# Nanobody substitutions against a KTSC domain-containing protein

The target was a KTSC domain-containing protein from Amygdalobacter.

Target sequence: MYSLIGKEVHHINLGYGRIRSIKGAYIEVMFEGKAKYFQYPAAFLNLLTMTDSNGADYIRQVLRDYQLAQAKK

Starting nanobody, numbered sequentially: QVQLQESGGGLVQAGGSLRLSCKASGITLSYYATTWYRQAPGKERELVALIFGDNTKYTVDSVKGRFTISRDNVQNTVYLEMNNLKPEDTAVYYCNAEDQATGKEYWGQGTQVTVSS

The two are predicted to dock like this:
């Protein structure tokens, strides 16, 4: 099973960070020792990118399900 | 000139309720992630609750079911409704607004909440 915890992400302005935790609807990412919080998985639509190809594939699947759920609303 | 102004703090008996307000000027809070933090004497500042621009909300486990975060876009104000207050909730409460795209943050000056037994 793939885990996002400890994986690297790139933020459009803050640069590289590492995922410290995911708690339901939010993700905690450490940038230069400072914790930042983002909507999960929505932040991956426009703010965060996985740098690992397996992570990117995983998030692509998560985002597909998320966007389908949003479209039914 | 961006300004966040917290209000609504005070002295309350255990079991009581308070409603904190964070009114913004110079920015529109619906474009920001808005967070309430608190800091008790001798402790590090800790996350309490946050509300994102898309109205997604989170509260930490220690206050879940007792505290509710919300936003009024007309008043450009974020609220923290605190119920069933306990002495351990005593702290200075701070409002933070962050532009998640740029990382730019704004802080209020804080409001004191004191819960007596």
């Amino acid at each position: 099973m793939y885990s996002l915890i400890g994986k690297e992400v790139h933020h459009i302005n803050l640069g590289y960070g590492r995922i410290r935790s995911i708690k339901g609807a939010y993700i905690e990412v450490m940038f230069e020792g400072k914790a930042k919080y983002f909507q999960y998985p929505a932040a991956f639509l426009n703010l965060l990118t996985m740098t690992d190809s397996n992570g990117a594939d995983y998030i692509r699947q998560v985002l597909r399900d998320y966007q389908l759920a949003q479209a039914k609303k | 000139q961006v300004q966040l102004q917290e209000s609504g703090g005070g002295l309350v008996q255990a079991g009581g309720s308070l409603r904190l307000s964070c009114k913004a000027s110079g920015i529109t809070l619906s474009y920001y992630a808005t967070t309430w933090y608190r800091q008790a004497p001798g402790k590090e500042r800790e996350l309490v609750a946050l509300i994102f621009g898309d109205n997604t909300k989170y509260t930490v486990d220690s206050v879940k079911g007792r505290f509710t975060i919300s936003r009024d876009n007309v008043q450009n104000t974020v609220y923290l409704e605190m119920n069933n207050l306990k002495p351990e909730d005593t702290a200075v409460y701070y409002c933070n607004a962050e532009d998640q795209a740029t990382g730019k943050e704004y802080w209020g000056q804080g409001t004191q909440v004191t819960v007596s037994s």

All structures and binding effects described here were computed rather than measured.

## Mutant 1

The change was D54T+Y58V+E98Y+E105W, and the predicted verdict was strongly destabilizing for binding. In the starting nanobody, Y58 of CDR2 lay against target Y26, while D54 only grazed target Q39. In CDR3, E98 formed a salt bridge with target K36, and E105 with target K34 and K36. The mutant could not be placed reliably on the target, perhaps because aromatic rings cannot replace those charge pairs.

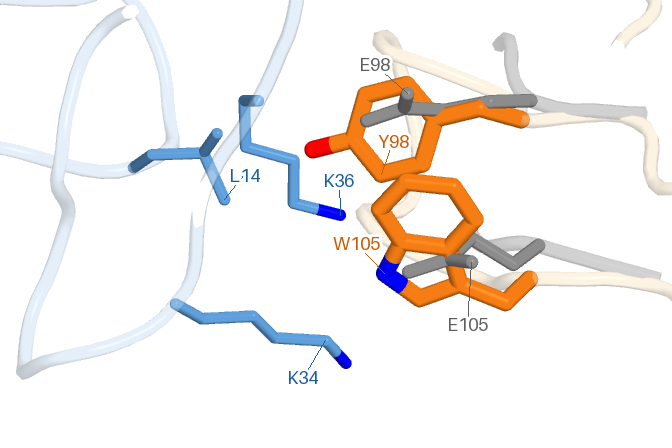
E98Y and E105W overlaid on the earlier pose near target L14, K34 and K36, with old side chains gray, new ones orange and target residues blue. The close-ups each come from a single predicted structure, whose polar contacts are dashed; the text follows the consensus of the predictions, so the two can differ.

## Mutant 2

The thing to know about Y58K+T102I is that it greatly weakened the predicted interaction. The new lysine still reached target Y26 and added target Y37, but had no ring to offer them. CDR3 position 102 stayed marginal, brushing target N13 and no longer L14. Binder E105 also lost its salt bridge to target K34. Losing the ring and adding positive charge near a lysine-rich surface may both have hurt.

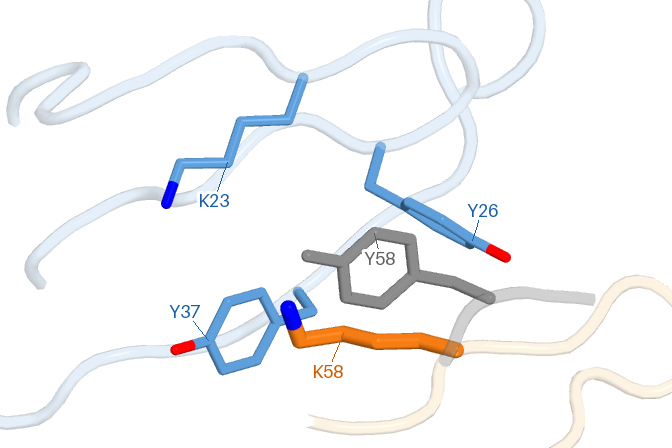
Y58K with target K23, Y26 and Y37.

## Mutant 3

The F52R+D54N+T56I+E98P mutant probably bound far less strongly than the starting design, and its placement was uncertain. Binder F52 in CDR2 had nestled among target Y26, Y37, F38 and Q39, whereas D54 and T56 had been peripheral. Arginine brought charge to a largely aromatic patch, and proline removed an acidic partner of target K36. Either could have been costly.

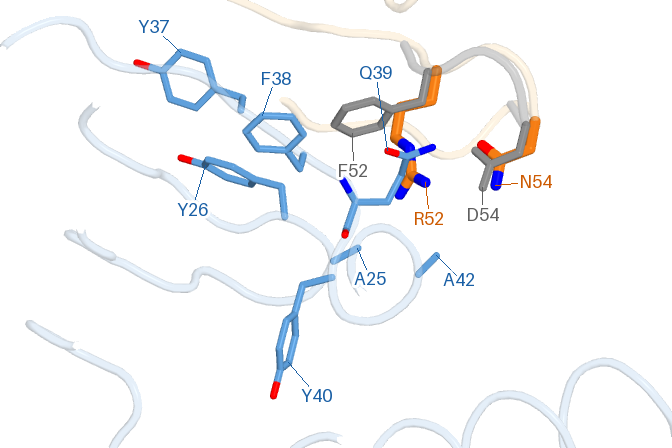
F52R and D54N overlaid on the earlier pose, with target A25, Y26, Y37, F38, Q39, Y40 and A42.

## Mutant 4

Introducing A33L+N55T+E105D gave essentially no shift in predicted binding. In CDR1, leucine reached target Y26 and Y37, where alanine had made no lasting contact. CDR2 position 55 stayed free, and the shorter D105 kept the salt bridge to target K36 but lost K34. Binder F52 exchanged contacts with target Y37 and F38 for a backbone hydrogen bond to Y26. Gains and losses may have cancelled, and the starting design was kept.

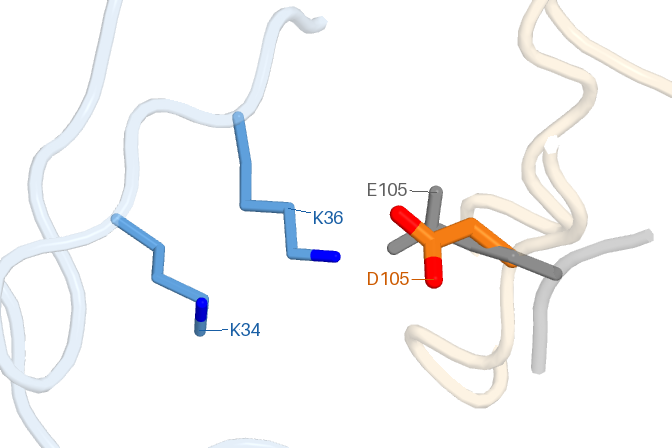
E105D with target K34 and K36.

## Mutant 5

As far as predicted binding went, F52W+Q100S was detrimental. The larger tryptophan gained target A25 but lost Y37. In CDR3, serine preserved the backbone hydrogen bond to target H11 and the contact with F38, but lacked glutamine's hydrogen bond to the target Y37 backbone. Both substitutions thus loosened the hold on that tyrosine, though their effects could not be separated.

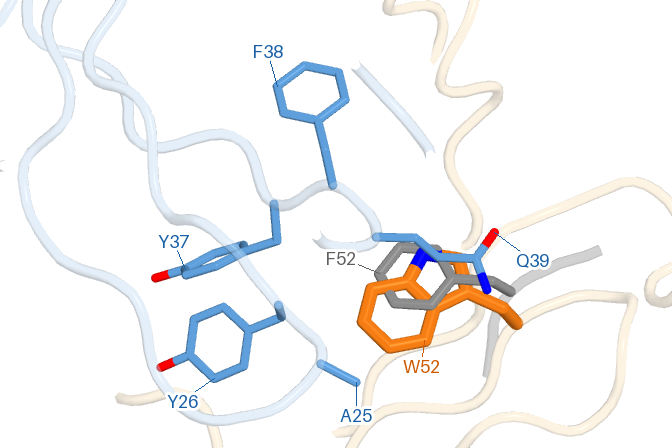
F52W with target A25, Y26, Y37, F38 and Q39.

## Mutant 6

For D54L+T56M+Y58L+E98W, the computed verdict was strongly destabilizing for binding. No dependable arrangement of the complex emerged. Two lightly engaged polar residues in CDR2 had become hydrophobic, the ring beside target Y26 was gone, and tryptophan could not form a salt bridge with target K36. As in mutant 1, the binder had given up both Y58 and E98.

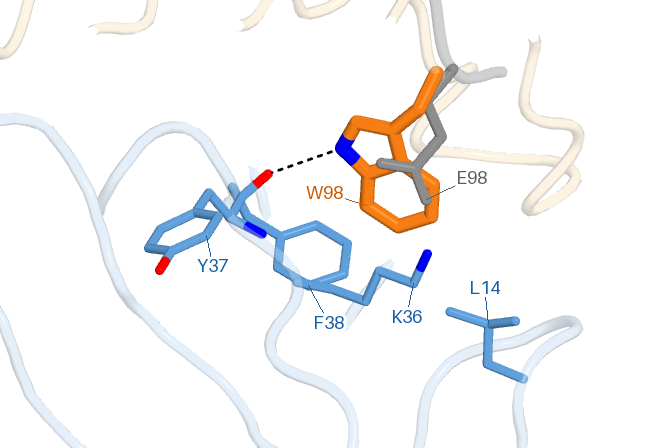
E98W with target L14, K36, Y37 and F38.

## Mutant 7

The main point about D54E+Y58F+Q100R was that it sharply weakened the modelled interaction, leaving the binding position unresolved. The two CDR2 substitutions were conservative, although Y58F removed a hydroxyl near target Y26. Binder Q100 had fitted against target F38 and hydrogen-bonded to the Y37 backbone. A longer, charged arginine may have been hard to accommodate there.

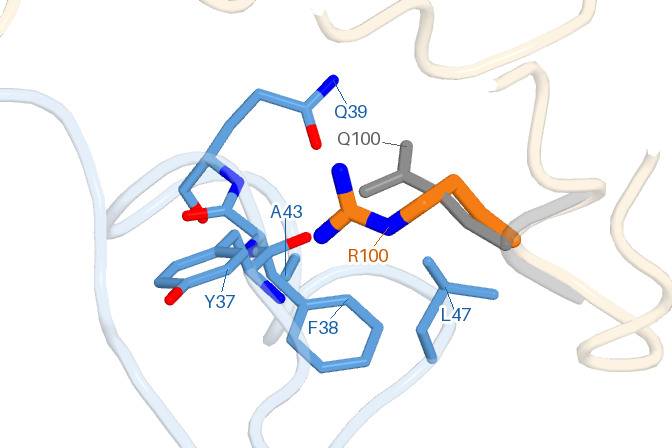
Q100R overlaid on the earlier pose, with target Y37, F38, Q39, A43 and L47.

## Mutant 8

The L50E+D54Y+E98M mutant was expected to bind much less strongly, and it had no well-defined position on the target. Binder L50 in CDR2 had rested against target Y37, while D54 had hardly reached Q39. Glutamate put a charge at a hydrophobic contact, and methionine removed one beside target K36, so the chemistry was plausibly mismatched at both sites.

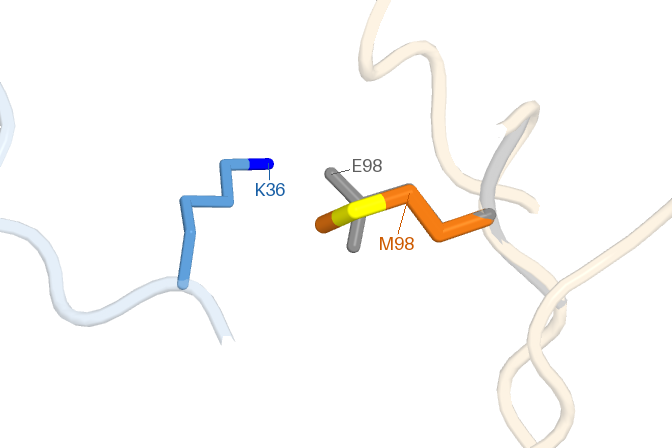
E98M overlaid on the earlier pose, with target K36.

## Mutant 9

Introducing T56P+E98D+A101F+E105D brought an improvement in predicted binding. In CDR3, F101 kept alanine's backbone hydrogen bond to target N13 and added hydrophobic contacts with target I12 and L47. Position 56, previously marginal, now met target A25 and made a backbone hydrogen bond to Y26. Both aspartates paired with target K36, although the bridge to K34 was lost.

Elsewhere, binder N55 gained a hydrogen bond to target Q39, while binder F52 lost target Y37 and F38. The added nonpolar contact, with acidic charges preserved, was a plausible source of the gain. This became the best design so far.

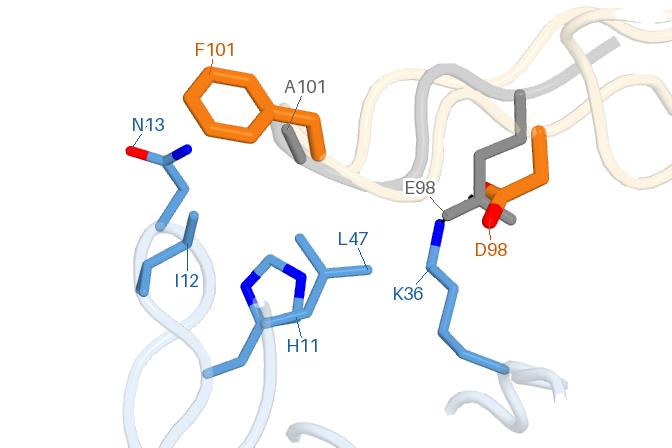
A101F and E98D with target H11, I12, N13, K36 and L47.

## Mutant 10

For predicted binding, D98E+D105L was highly detrimental relative to mutant 9. E98 kept the salt bridge to target K36, but L105 only skimmed that lysine. Binder N55 also lost its hold on target Q39, which hydrogen-bonded to binder D54 instead. Since glutamate had served at 98 in the starting design, the loss of charge at 105 was the likelier cause.

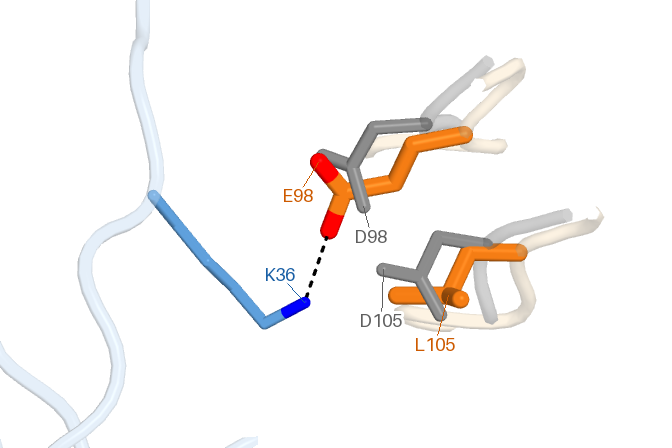
D98E and D105L with target K36.

## Mutant 11

The next change was N55T+Q100T+K104E, with a predicted verdict of stabilizing for binding. T55 kept the hydrogen bond to target Q39 and added contact with Y26. T100 retained target H11 and F38 but gave up the hydrogen bond to the Y37 backbone. CDR3 position 104 had no lasting contact before or after, and binder D105 lost its salt bridge.

The contacts explained the gain only partly; swapping a positive charge for a negative one may have suited the target's lysines. This replaced mutant 9 as the best design so far.

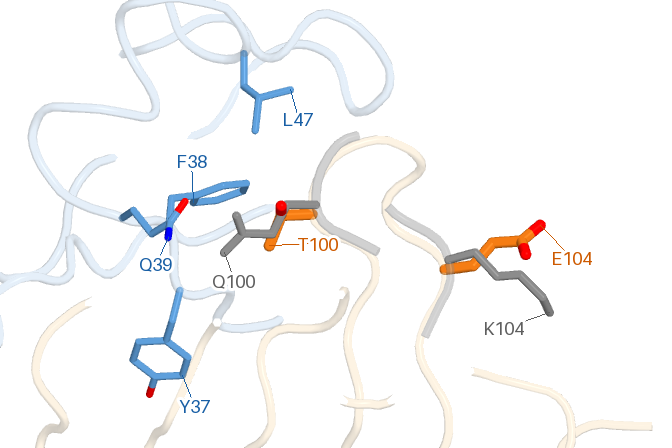
Q100T and K104E with target Y37, F38, Q39 and L47.

## Mutant 12

What stood out about T55L+T100I was that it greatly weakened the predicted interaction. L55 added contact with target A25 but could not keep the side-chain hydrogen bond to Q39. I100 retained target H11 and F38 and also reached target L47. More hydrophobic contact was therefore not enough, and the two threonine hydroxyls may have been worth more than the added bulk.

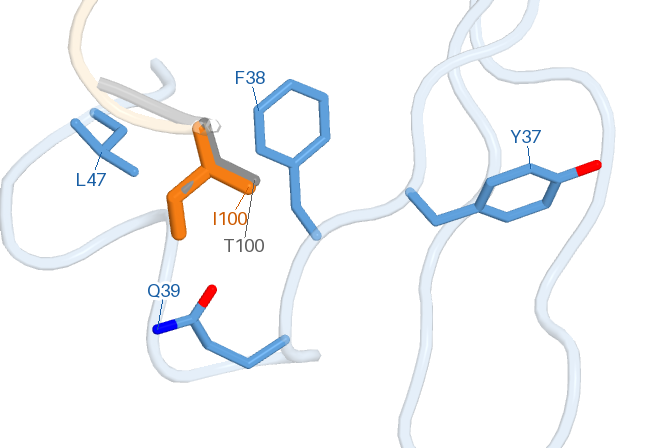
T100I with target Y37, F38, Q39 and L47.

## Mutant 13

The F52Y+D98Q+G103W mutant probably bound far less strongly than mutant 11, and could not be positioned with any certainty. Tyrosine added a hydroxyl where binder F52 met target Y26 and Q39, and glutamine removed the charge paired with target K36. G103 in CDR3 had made a backbone hydrogen bond to that same lysine, a close approach that tryptophan may have obstructed.

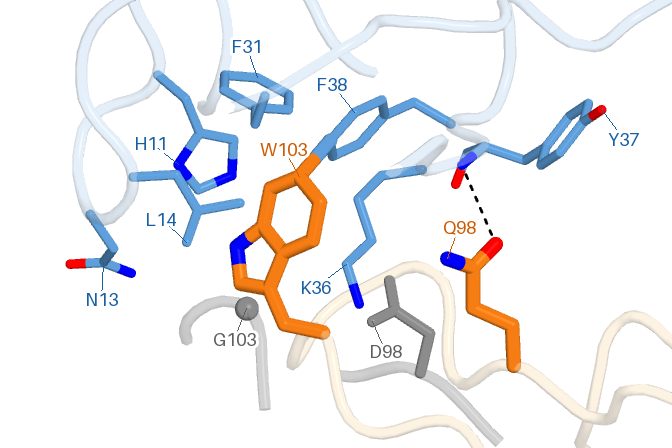
G103W and D98Q with target H11, N13, L14, F31, K36, Y37 and F38.

## Mutant 14

Introducing A33G+G103R produced a steep decline in predicted binding, with no trustworthy model of the complex. Binder A33 had touched target Y37 only lightly, so glycine removed little direct contact. Arginine placed bulk and positive charge where the binder backbone had bonded to target K36. Together with mutant 13, this suggested that position 103 needed to stay small.

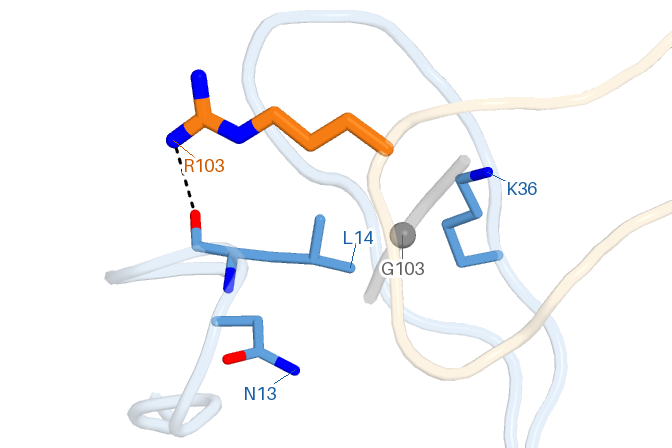
G103R with target N13, L14 and K36.

## Mutant 15

As far as modelled binding went, A33Y+K57M was very detrimental, and the mutant's orientation on the target was unclear. Binder A33 had only grazed target Y37, and K57 in CDR2 had only grazed target Y26, so lost contacts did not explain the result. Tyrosine may have been too large for a site that had accepted leucine in mutant 4.

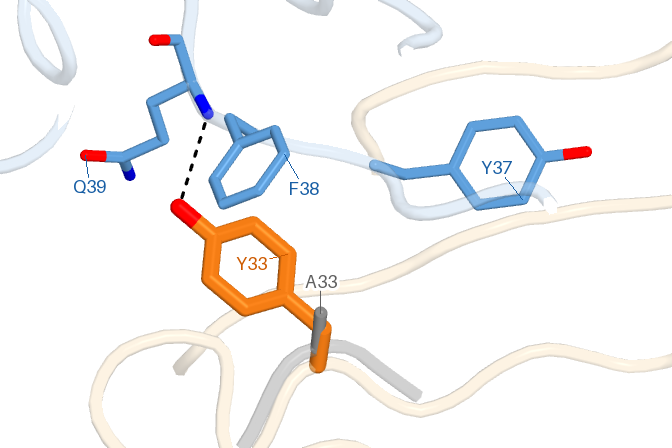
A33Y with target Y37, F38 and Q39.

## Mutant 16

For P56T+Y58L+F101A, the predicted verdict was strongly destabilizing for binding. T56 lost the backbone hydrogen bond to target Y26, and L58 kept Y26 but lost target K23. A101 retained its backbone bond to target N13 but no longer reached target I12 and L47. Binder D105 regained its salt bridge without rescuing the design. The two reversions supported the value of P56 and F101, although Y58L clouded the comparison.

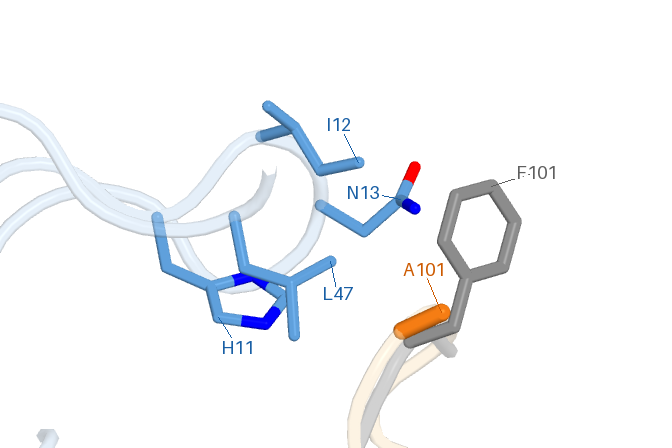
F101A with target H11, I12, N13 and L47.

## Mutant 17

The thing to know about A33L+K57P is that it strengthened the predicted interaction over mutant 11. Leucine turned a faint contact with target Y37 into contacts with both Y26 and Y37. P57 remained marginal but may have stiffened CDR2. Binder T55 gained a backbone hydrogen bond to target Y26 while keeping only its hydrogen bond at Q39, and D105 again paired with target K36.

A33L had also appeared in the neutral mutant 4, so its benefit may have depended on the accompanying substitutions. This became the best design so far.

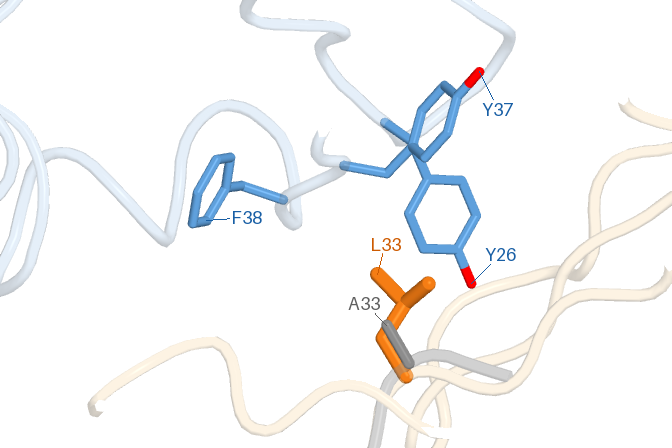
A33L with target Y26, Y37 and F38.

## Mutant 18

The L33Y+L50K+F52L+T102M mutant was predicted to bind much less strongly than mutant 17, and no reliable complex was obtained. Binder L33 and L50 had both covered target Y26 and Y37, and F52 had met Y26 and Q39. Added bulk, a new charge and a lost ring probably disrupted that cluster. T102 had lain at the fringe, near target N13 and L14.

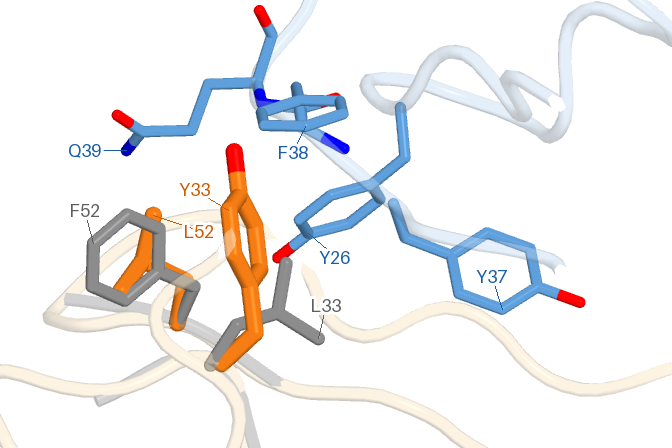
L33Y and F52L overlaid on the earlier pose, with target Y26, Y37, F38 and Q39.

## The best design and what the target favored

Mutant 17 was the best overall, with a confidently modelled interface and far better predicted binding than the start. It carried A33L+N55T+T56P+K57P+E98D+Q100T+A101F+K104E+E105D.

Final sequence: QVQLQESGGGLVQAGGSLRLSCKASGITLSYYLTTWYRQAPGKERELVALIFGDTPPYTVDSVKGRFTISRDNVQNTVYLEMNNLKPEDTAVYYCNADDTFTGEDYWGQGTQVTVSS

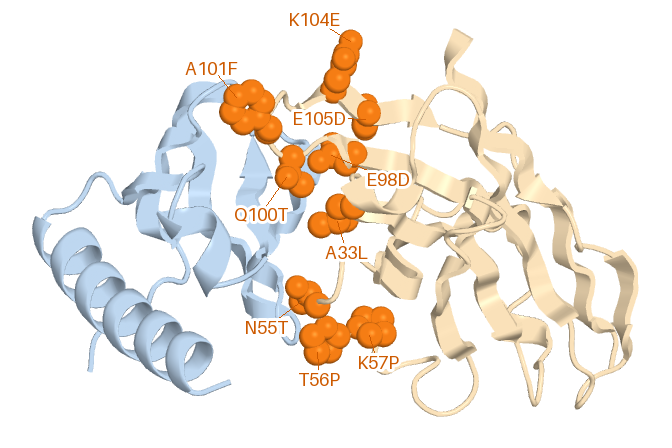
The final complex, with the target pale blue, the binder pale orange and side chains that differ from the start as orange spheres.

No substitution was tested alone, so the preferences at individual positions remain inferences. The predictions favored a hydrophobic cover over target Y26 and Y37, built from binder L33, framework L47, L50, F52 and Y58. Beside it, binder T55 and P56 made backbone hydrogen bonds to target Y26, and T55 supplied a polar partner for target Q39.

In CDR3, the predictions favored a small polar threonine at 100 by target H11 and F38, and phenylalanine at 101 against target I12 and L47. Target K36 was best served by acidic residues at 98 and 105, with glycine at 103 allowing a close backbone approach.

The predictions argued against removing either of those acids, replacing binder F52 or Y58, or putting tyrosine at 33, charge at 50, or bulk at 103. They also disfavored trading the threonines at 55 and 100 for larger hydrophobic side chains.